User: What is the starting design, and how does it sit on its target?

Reply: It is a 63-residue minibinder against an SGNH hydrolase-type esterase domain-containing protein from Halieaceae. All structures and binding effects here are computed predictions, not measurements.

Target: MFRLFILMLLLSAPSHSASYWLFGDSLSSDAGAWSSKVGFHINNVAQAGSMITQSDIPRQVSCAKREVIYWLGTNDAGDGVSEGLYKLALRDHMQFLSGRDCDVWLVLPVLVTLSPELEQRTRDARQWSKAVAKEYDNVTVLSAPYLTADTIDGLHPTDNRHGIIARWITKKLAVG

Starting binder: MKYKKRYKLVYLDDNGKERQIAFSAPPEYNDLPIDKARELLADSLFGGDLERIKKLEVIGVDV

Predicted starting complex, target first:
């Protein structure tokens, strides 16, 4: 009786959120992206070309027993967005999500090594995202496991690498 | 409980393109006239260049 009762409770409670909001760009929105390869539900609002500084979190976002995956900043870096504007926009997003009781998995912008200038801009954006994330207890920083060699164009991962990213993020979300 | 003013800022980016951003400012902005808020934002974002700010308006409050 008692052992069966415990097993039934374990089977009825998920170990992590079954549903996620996804904010992102083409790394997350393209057909065949990692977001299409996971076994959990995603409310995917990622859009190609999206920038932190030029997007807003939809006001209807609610995270009662939901979490957020946030992967933006690469296009801001590519556009040469300043530290002040980058951090202003990112803080606004994290503050809004915190006010909605969202736990946020912030994936750092990709390090892009196509040129020394772009590499420095993406390195800077990664540091700015880390710095802002430290201001919020509900934000966890992740860095996707891929190298420029695993890309089709120096930025976008191959199909195989998207599969690796999908398995990696699934494992990270399960640990909590 | 302090409220936060929510601003819309229309600005020129480094390429001269007009862009806009909305954000909730810290409560220290609650008592600032709009002209002082412009000066503070220009200082923090644009090295004091007020011409980079094309419009600043309060669009709401957050609690």
């Amino acid at each position: 009786m008692f052992r069966l009762f415990i097993l039934m409770l374990l089977l009825s409670a998920p170990s992590h959120s079954a549903s996620y909001w996804l904010f992102g760009d083409s790394l997350s929105s393209d057909a065949g992206a990692w977001s299409s390869k996971v076994g959990f539900h995603i409310n995917n609002v990622a859009q190609a070309g999206s920038m932190i500084t030029q997007s807003d979190i939809p006001r209807q976002v609610s995270c009662a027993k939901r979490e957020v995956i946030y992967w933006l900043g690469t296009n801001d870096a590519g556009d040469g967005v300043s530290e002040g504007l980058y951090k202003l926009a990112l803080r606004d997003h994290m503050q809004f999500l915190s006010g909605r009781d969202c736990d946020v998995w912030l994936v750092l912008p990709v390090l892009v090594t196509l040129s020394p200038e772009l590499e420095q801009r993406t390195r800077d954006a990664r540091q700015w995202s880390k710095a802002v994330a430290k201001e919020y207890d509900n934000v966890t920083v992740l860095s996707a496991p891929y190298l420029t060699a695993d890309t089709i164009d120096g930025l976008h991962p191959t199909d195989n690498r998207h599969g690796i990213i999908a398995r990696w993020i699934t494992k990270k979300l399960a640990v909590g | 409980m302090k409220y936060k003013k929510r601003y819309k800022l229309v600005y020129l980016d480094d390429n001269g393109k007009e862009r806009q951003i909305a954000f909730s400012a810290p409560p220290e902005y609650n008592d600032l006239p709009i002209d002082k808020a412009r000066e503070l934002l220009a200082d923090s974002l644009f090295g004091g260049d007020l011409e980079r700010i094309k419009k600043l308006e309060v669009i709401g409050v957050d609690v």

The binder lays its first two strands and a helix against the target. Its Tyr11, Ile21, Phe23 and Leu45 cover a helical patch around target Leu85 and Leu88. Binder Arg6 forms salt bridges with target Asp56 and Asp92, and binder Arg19 with target Asp79. Two like-charge pairs sit close: binder Arg6 with target Arg59, and binder Asp13 with target Asp79.

User: Binder Arg19 pairs with target Asp79, while Ala22 and Asp62 only graze target Asp92 and Arg59, respectively. Could p.Arg19Lys, p.Ala22Lys and p.Asp62Glu boost binding?

Reply: Yes, a large boost is predicted, and this becomes the running best. Lys19 keeps its salt bridge and packs against target Gln54, Lys22 brushes target Asp56 and Asp92, and Glu62 bridges to target Arg59. Binder Gln20 gains a backbone hydrogen bond to target Gln54 and Ile21 reaches target Leu85, though Lys4 loses a hydrogen bond to target Gln95. Glutamate's extra reach may help, but the three mutations share the credit.

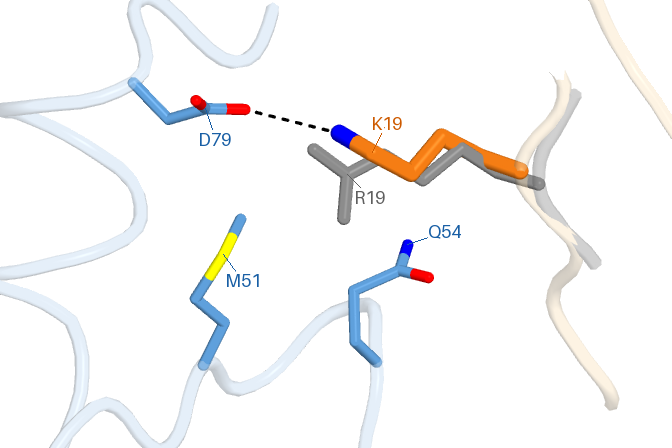
Binder p.Arg19Lys by target Met51, Gln54 and Asp79, with the old side chain gray, the new orange and target residues blue. In every panel, a dashed line is a polar contact in that particular model; the text goes by what most predictions agree on, which may be fewer bonds.

User: Binder Lys4 rests against target Gln95, and Arg6 and Lys19 bridge to target aspartates. Comment on whether p.Lys4Trp, p.Arg6Glu and p.Lys19Ser favour or disfavour binding.

Reply: They strongly disfavour predicted binding, leaving no reliable placement. Removing positive charges and putting glutamate beside aspartates probably spoils the electrostatic match.

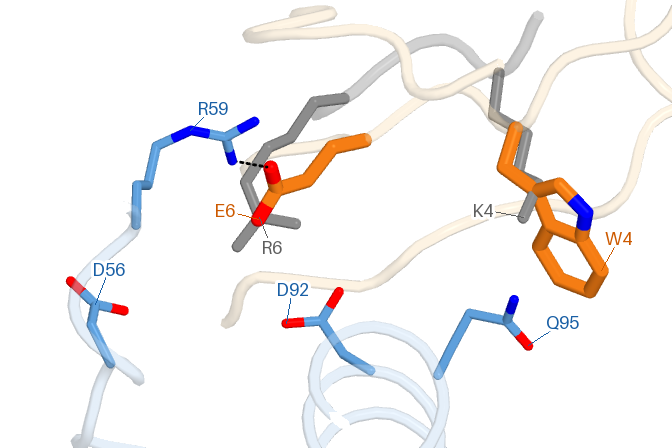
Binder p.Arg6Glu and p.Lys4Trp by target Asp56, Arg59, Asp92 and Gln95.

User: Binder Tyr11 hydrogen-bonds to target Gln54 and touches Leu85; Ile21 covers target Leu85, Leu88 and Ala89. Should I expect p.Tyr11Lys and p.Ile21Asn to boost binding?

Reply: No, expect a steep decline, with no dependable docking. Both put polar groups against a greasy patch, which likely suits them poorly.

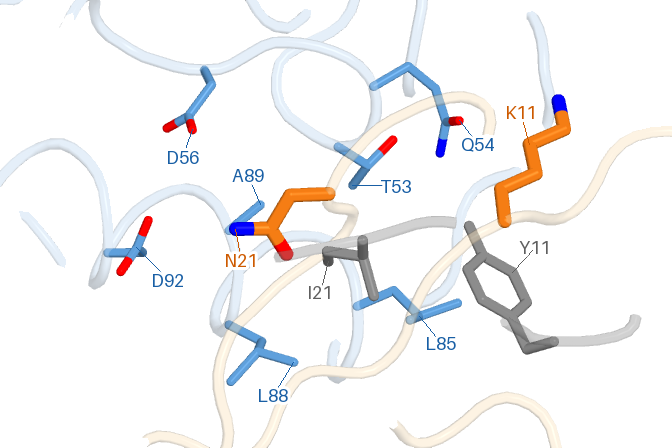
Binder p.Ile21Asn and p.Tyr11Lys, laid onto the earlier pose, by target Gln54, Leu85 and Leu88.

User: Binder Lys4 meets target Gln95, Tyr11 meets target Gln54 and Leu85, and Ser24's backbone hydrogen-bonds to target Asp92. Suppose someone swapped in p.Lys4Ser, p.Tyr11Trp and p.Ser24Tyr. Would that be an upgrade?

Reply: No, a major predicted downgrade, and the binder's position becomes uncertain. A backbone bond needs no particular side chain, but the larger rings may crowd the interface.

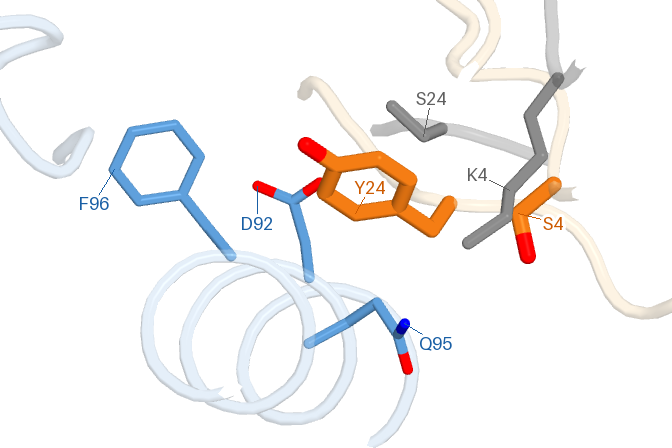
Binder p.Ser24Tyr and p.Lys4Ser by target Asp92, Gln95 and Phe96.

User: Binder Arg6 pairs with target Asp56 and Asp92, and Lys19 with target Asp79. Would the p.Arg6Val, p.Lys19Arg variant outcompete the running best?

Reply: No, it would plausibly lose badly, as no convincing complex emerges. Arg19 makes its salt bridge in the starting design, so suspicion falls more on valine, which cannot form one.

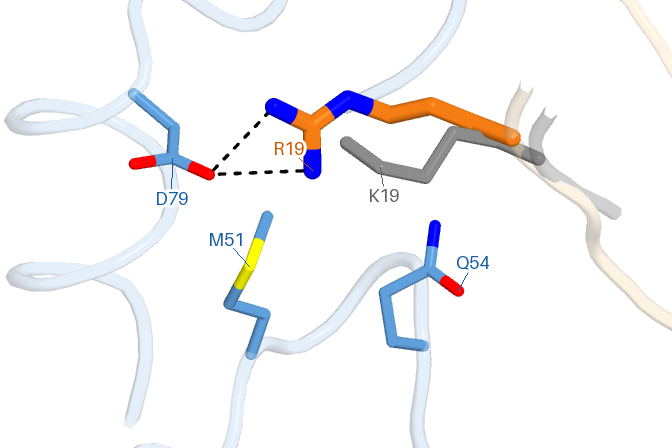
Binder p.Lys19Arg by target Met51, Gln54 and Asp79.

User: Binder Lys4 and Ser24 contact target Gln95 and Asp92, and Leu45 lies against target Gly84, Leu85 and Leu88. Could p.Lys4Leu, p.Ser24Leu and p.Leu45Phe boost binding?

Reply: No, they likely reduce it sharply, and the fit is unresolved. The leucines face polar partners and phenylalanine may be too bulky, but these effects cannot be separated.

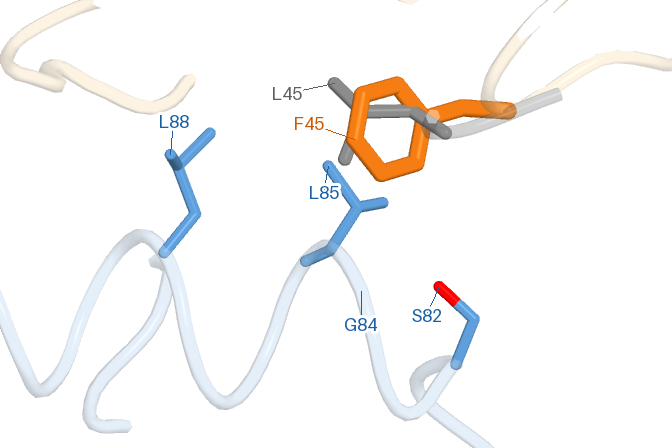
Binder p.Leu45Phe by target Gly84, Leu85 and Leu88.

User: Binder Phe23 lies on target Leu88 and Asp92, Ser24 bonds to that aspartate, and Leu45 covers the target's leucine patch. Do p.Phe23Arg, p.Ser24Gln and p.Leu45Tyr favour or disfavour binding?

Reply: They heavily disfavour it in the model, which finds no trustworthy arrangement. Arginine might suit target Asp92, but it probably sacrifices the ring's nonpolar cover of Leu88.

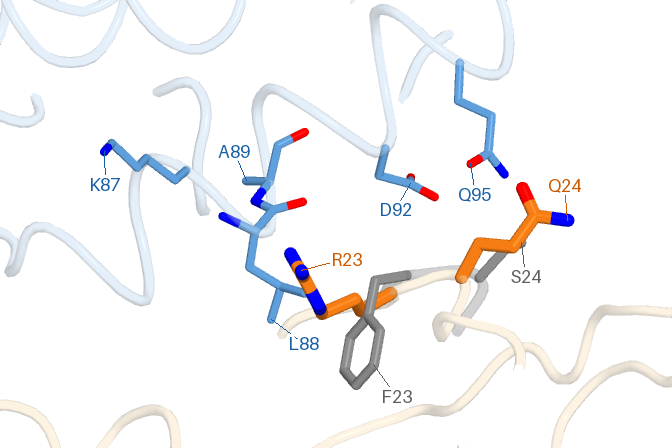
Binder p.Phe23Arg and p.Ser24Gln, laid onto the earlier pose, by target Leu88, Asp92 and Gln95.

User: Binder Arg6 holds target Asp56 and Asp92, while Asp14, in a loop, skims target Gly80. Should I expect a boost from p.Arg6Tyr and p.Asp14Glu?

Reply: No, expect a large decline and no clear docking. Losing the arginine's charge seems a likelier cause than lengthening a peripheral acid.

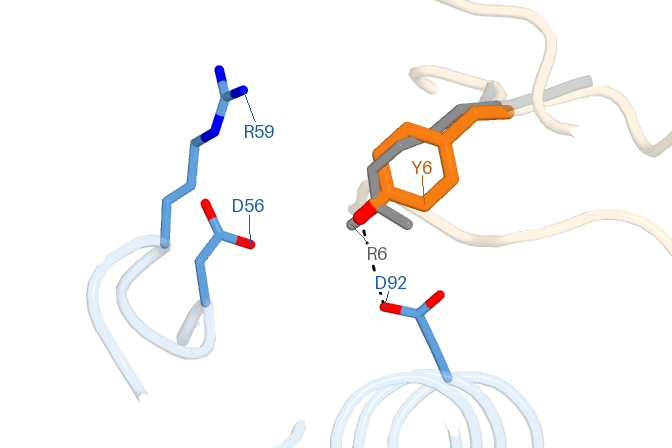
Binder p.Arg6Tyr by target Asp56, Arg59 and Asp92.

User: Besides its salt bridges, binder Arg6 sits near the like charge of target Arg59. Would p.Arg6Gln alone be an upgrade?

Reply: No, a severe predicted downgrade, without a credible placement. This isolates position 6: pairing with the aspartates apparently outweighs any repulsion, and a neutral polar group cannot substitute.

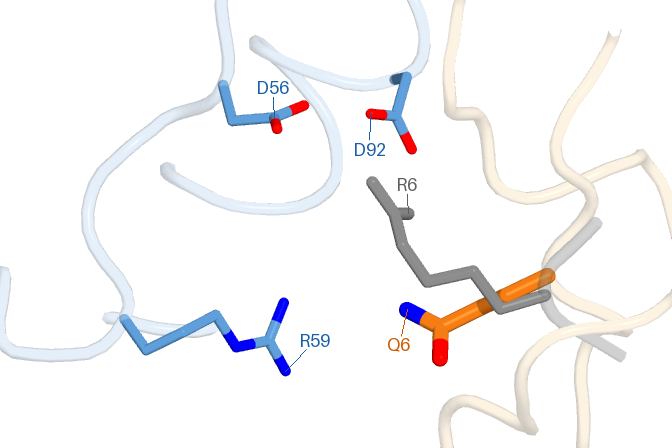
Binder p.Arg6Gln by target Asp56, Arg59 and Asp92.

User: Binder Tyr11 touches target Gln54 and Leu85, and Glu62 pairs with target Arg59. Would the p.Tyr11Phe, p.Glu62Met variant outcompete the running best?

Reply: No, it would plausibly fall far behind, with its orientation left in doubt. Phenylalanine lacks the hydrogen-bonding hydroxyl and methionine lacks the charge; either loss could matter.

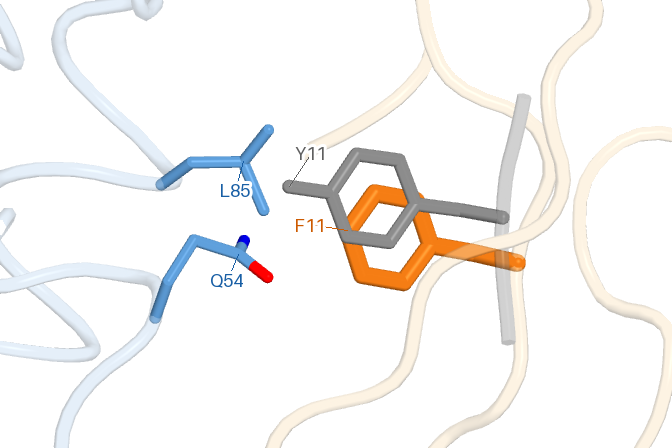
Binder p.Tyr11Phe by target Gln54 and Leu85.

User: Binder Ile21 sits on the target's leucine patch, Lys22 grazes target Asp56 and Asp92, and Phe46 grazes target Leu85. Could p.Ile21Phe, p.Lys22Leu and p.Phe46Gly boost binding?

Reply: No, binding likely drops a long way, and no firm complex results. Added bulk at 21, lost charge at 22 and a glycine that may loosen the fold are all possible causes.

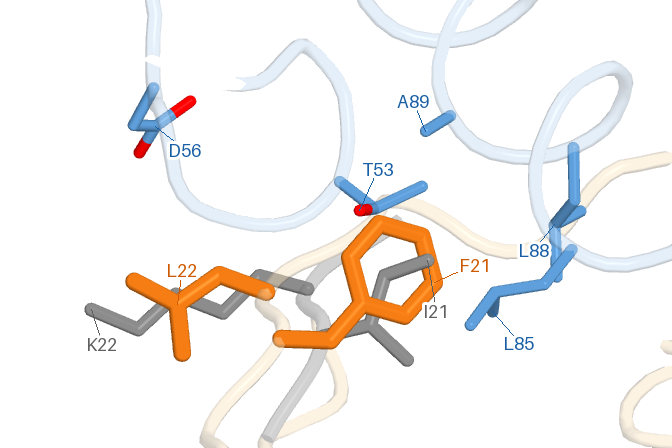
Binder p.Ile21Phe and p.Lys22Leu by target Asp56, Leu85 and Leu88.

User: Binder Lys22 makes only glancing contact with target Asp56 and Asp92. Comment on whether p.Lys22Gln alone favours or disfavours binding.

Reply: It disfavours predicted binding. Gln22 still brushes both aspartates, but binder Ile21 loses its packing against target Leu85. Positive charge probably helps here even without a salt bridge.

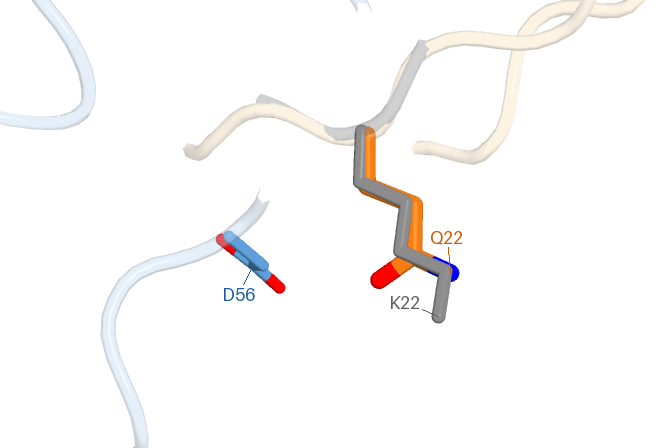
Binder p.Lys22Gln by target Asp56.

User: Binder Arg6 bridges the target's aspartates, while Ile21 and Leu45 cover its leucines. Should I expect p.Arg6Asp, p.Ile21Asn and p.Leu45Val to boost binding?

Reply: No, expect a sharp decline, with no believable fit. Acid would face acid, and the nonpolar cover would shrink, likely undermining both kinds of contact.

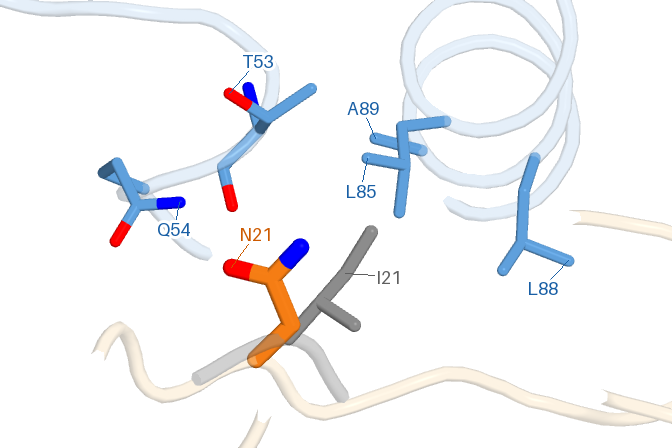
Binder p.Ile21Asn, laid onto the earlier pose, by target Leu85, Leu88 and Ala89.

User: Binder Tyr29 lies in a loop with no consistent target contact. Suppose someone swapped in p.Tyr29Trp. Would that be an upgrade?

Reply: Yes, a predicted upgrade, and it is carried forward as the running best. Trp29 makes no lasting contact either, though binder Ile21 now also packs against target Thr53. The effect may be indirect; the contacts do not really explain it.

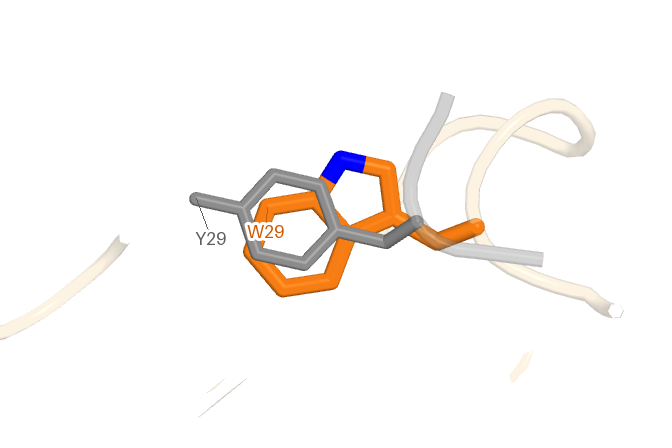
Binder p.Tyr29Trp, with no target residue close enough to draw.

User: Binder Lys4 now only skims target Gln95. Would the p.Lys4His variant outcompete the running best?

Reply: No, plausibly it would lose. His4 has no persistent target contact. Lysine's reach or charge may help, though so faint a contact explains little.

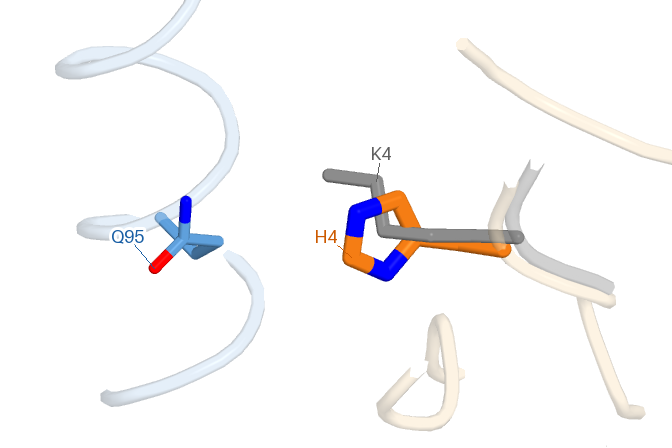
Binder p.Lys4His by target Gln95.

User: Binder Arg6 and Lys19 pair with target aspartates, and Phe23 covers target Leu88 and Asp92. Could p.Arg6Glu, p.Lys19Gln and p.Phe23Ile boost binding?

Reply: No, they likely weaken it greatly, leaving the docking undetermined. Losing Arg6 could be enough by itself, so this says little about the other positions.

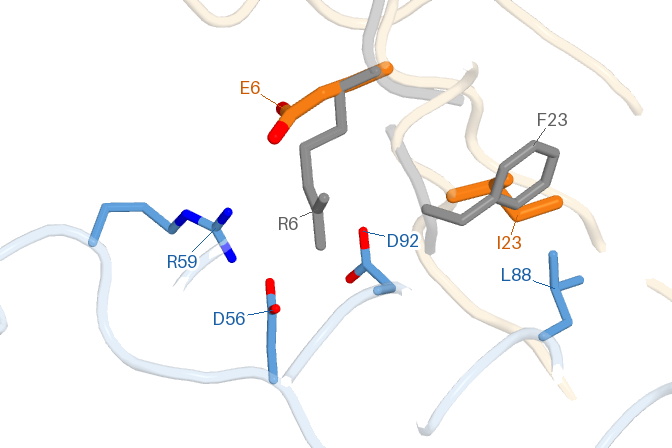
Binder p.Phe23Ile and p.Arg6Glu, laid onto the earlier pose, by target Asp56, Arg59, Leu88 and Asp92.

User: Binder Lys19 pairs with target Asp79, Leu45 touches target Gly84 and Leu85, and Glu62 pairs with target Arg59. Do p.Lys19Glu, p.Leu45Ile and p.Glu62Gln favour or disfavour binding?

Reply: They are predicted to disfavour it strongly, with no settled position. Neither salt bridge could survive, and Glu19 would probably repel target Asp79.

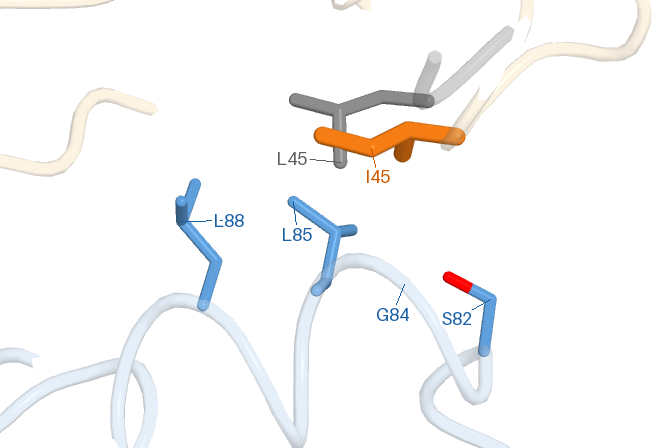
Binder p.Leu45Ile by target Gly84, Leu85 and Leu88.

User: Binder Lys4 brushes target Gln95, and Glu62 bridges to target Arg59. Should I expect p.Lys4Arg and p.Glu62Asp to boost binding?

Reply: No, expect a large decline. Arg4 packs against target Gln95, and Asp62 keeps the bridge but sits near the like charge of target Asp92. Binder Lys22 gains a bridge to target Asp56 and Asp13 leaves target Asp79, yet Tyr11's hydrogen bond and Lys19's packing with target Gln54 vanish. The shorter acid may shift the binder, though Arg4 could also be responsible.

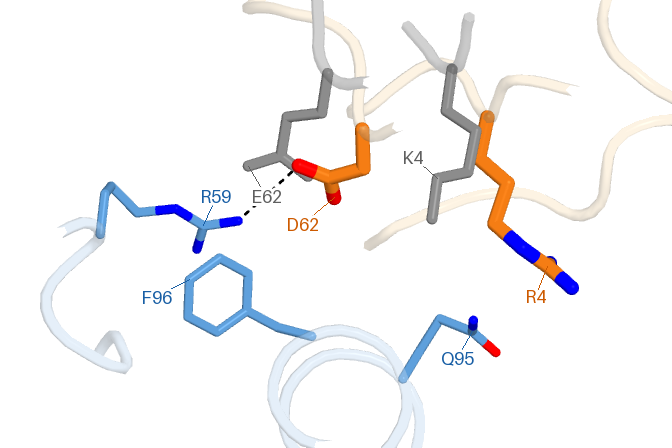
Binder p.Glu62Asp and p.Lys4Arg by target Arg59, Gln95 and Phe96.

User: In the running best, binder Lys22 grazes target Asp56 and Asp92, and Val63 has no regular target contact. Would swapping in p.Lys22Arg and p.Val63Gln be an upgrade?

Reply: Yes, a predicted upgrade, and both are kept. Arg22 forms a salt bridge with target Asp56, while Gln63 makes no steady contact. Arginine's longer reach and broad charged group offer a plausible reason, though neither mutation is tested alone.

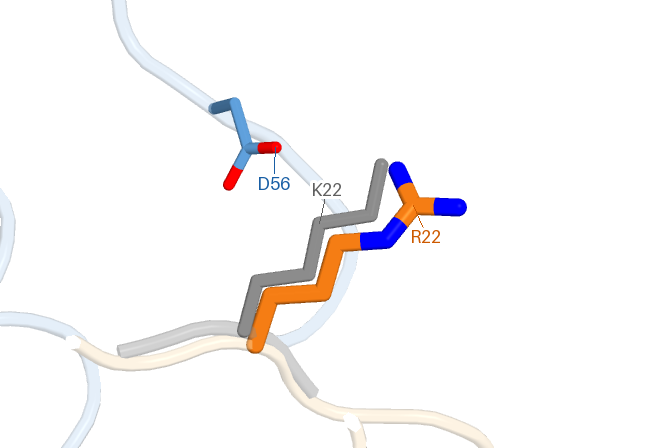
Binder p.Lys22Arg by target Asp56.

User: Which design is best overall?

Reply: That one, which carries p.Arg19Lys, p.Ala22Arg, p.Tyr29Trp, p.Asp62Glu and p.Val63Gln relative to the start. It is predicted to bind far better, with a confidently modelled interface.

Final binder: MKYKKRYKLVYLDDNGKEKQIRFSAPPEWNDLPIDKARELLADSLFGGDLERIKKLEVIGVEQ

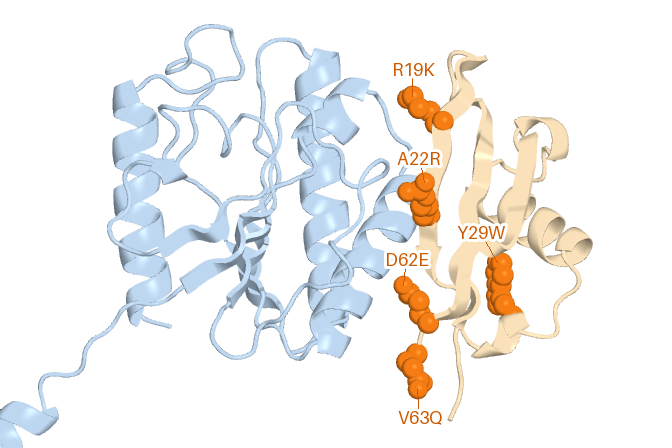
The final complex, with the target pale blue, the binder pale orange and side chains that differ from the start as orange spheres.

User: What does this target want from a binder?

Reply: The predictions favour a nonpolar centre ringed by matched charges. Binder Tyr11, Ile21, Phe23 and Leu45 cover the patch around target Leu85 and Leu88, while the backbones of binder Gln20 and Ser24 hydrogen-bond to target Gln54 and Asp92.

The clearest side-chain preference is binder Arg6, facing target Asp56 and Asp92. The models also favour positive residues at binder 19 and 22, for target Asp79 and Asp56, and glutamate at binder 62 for target Arg59. Binder Trp29 helps for unclear reasons.

They argue against neutralising or reversing those charges, against histidine at binder 4, and against making the centre more polar or bulky, although that last caution rests on combined mutations.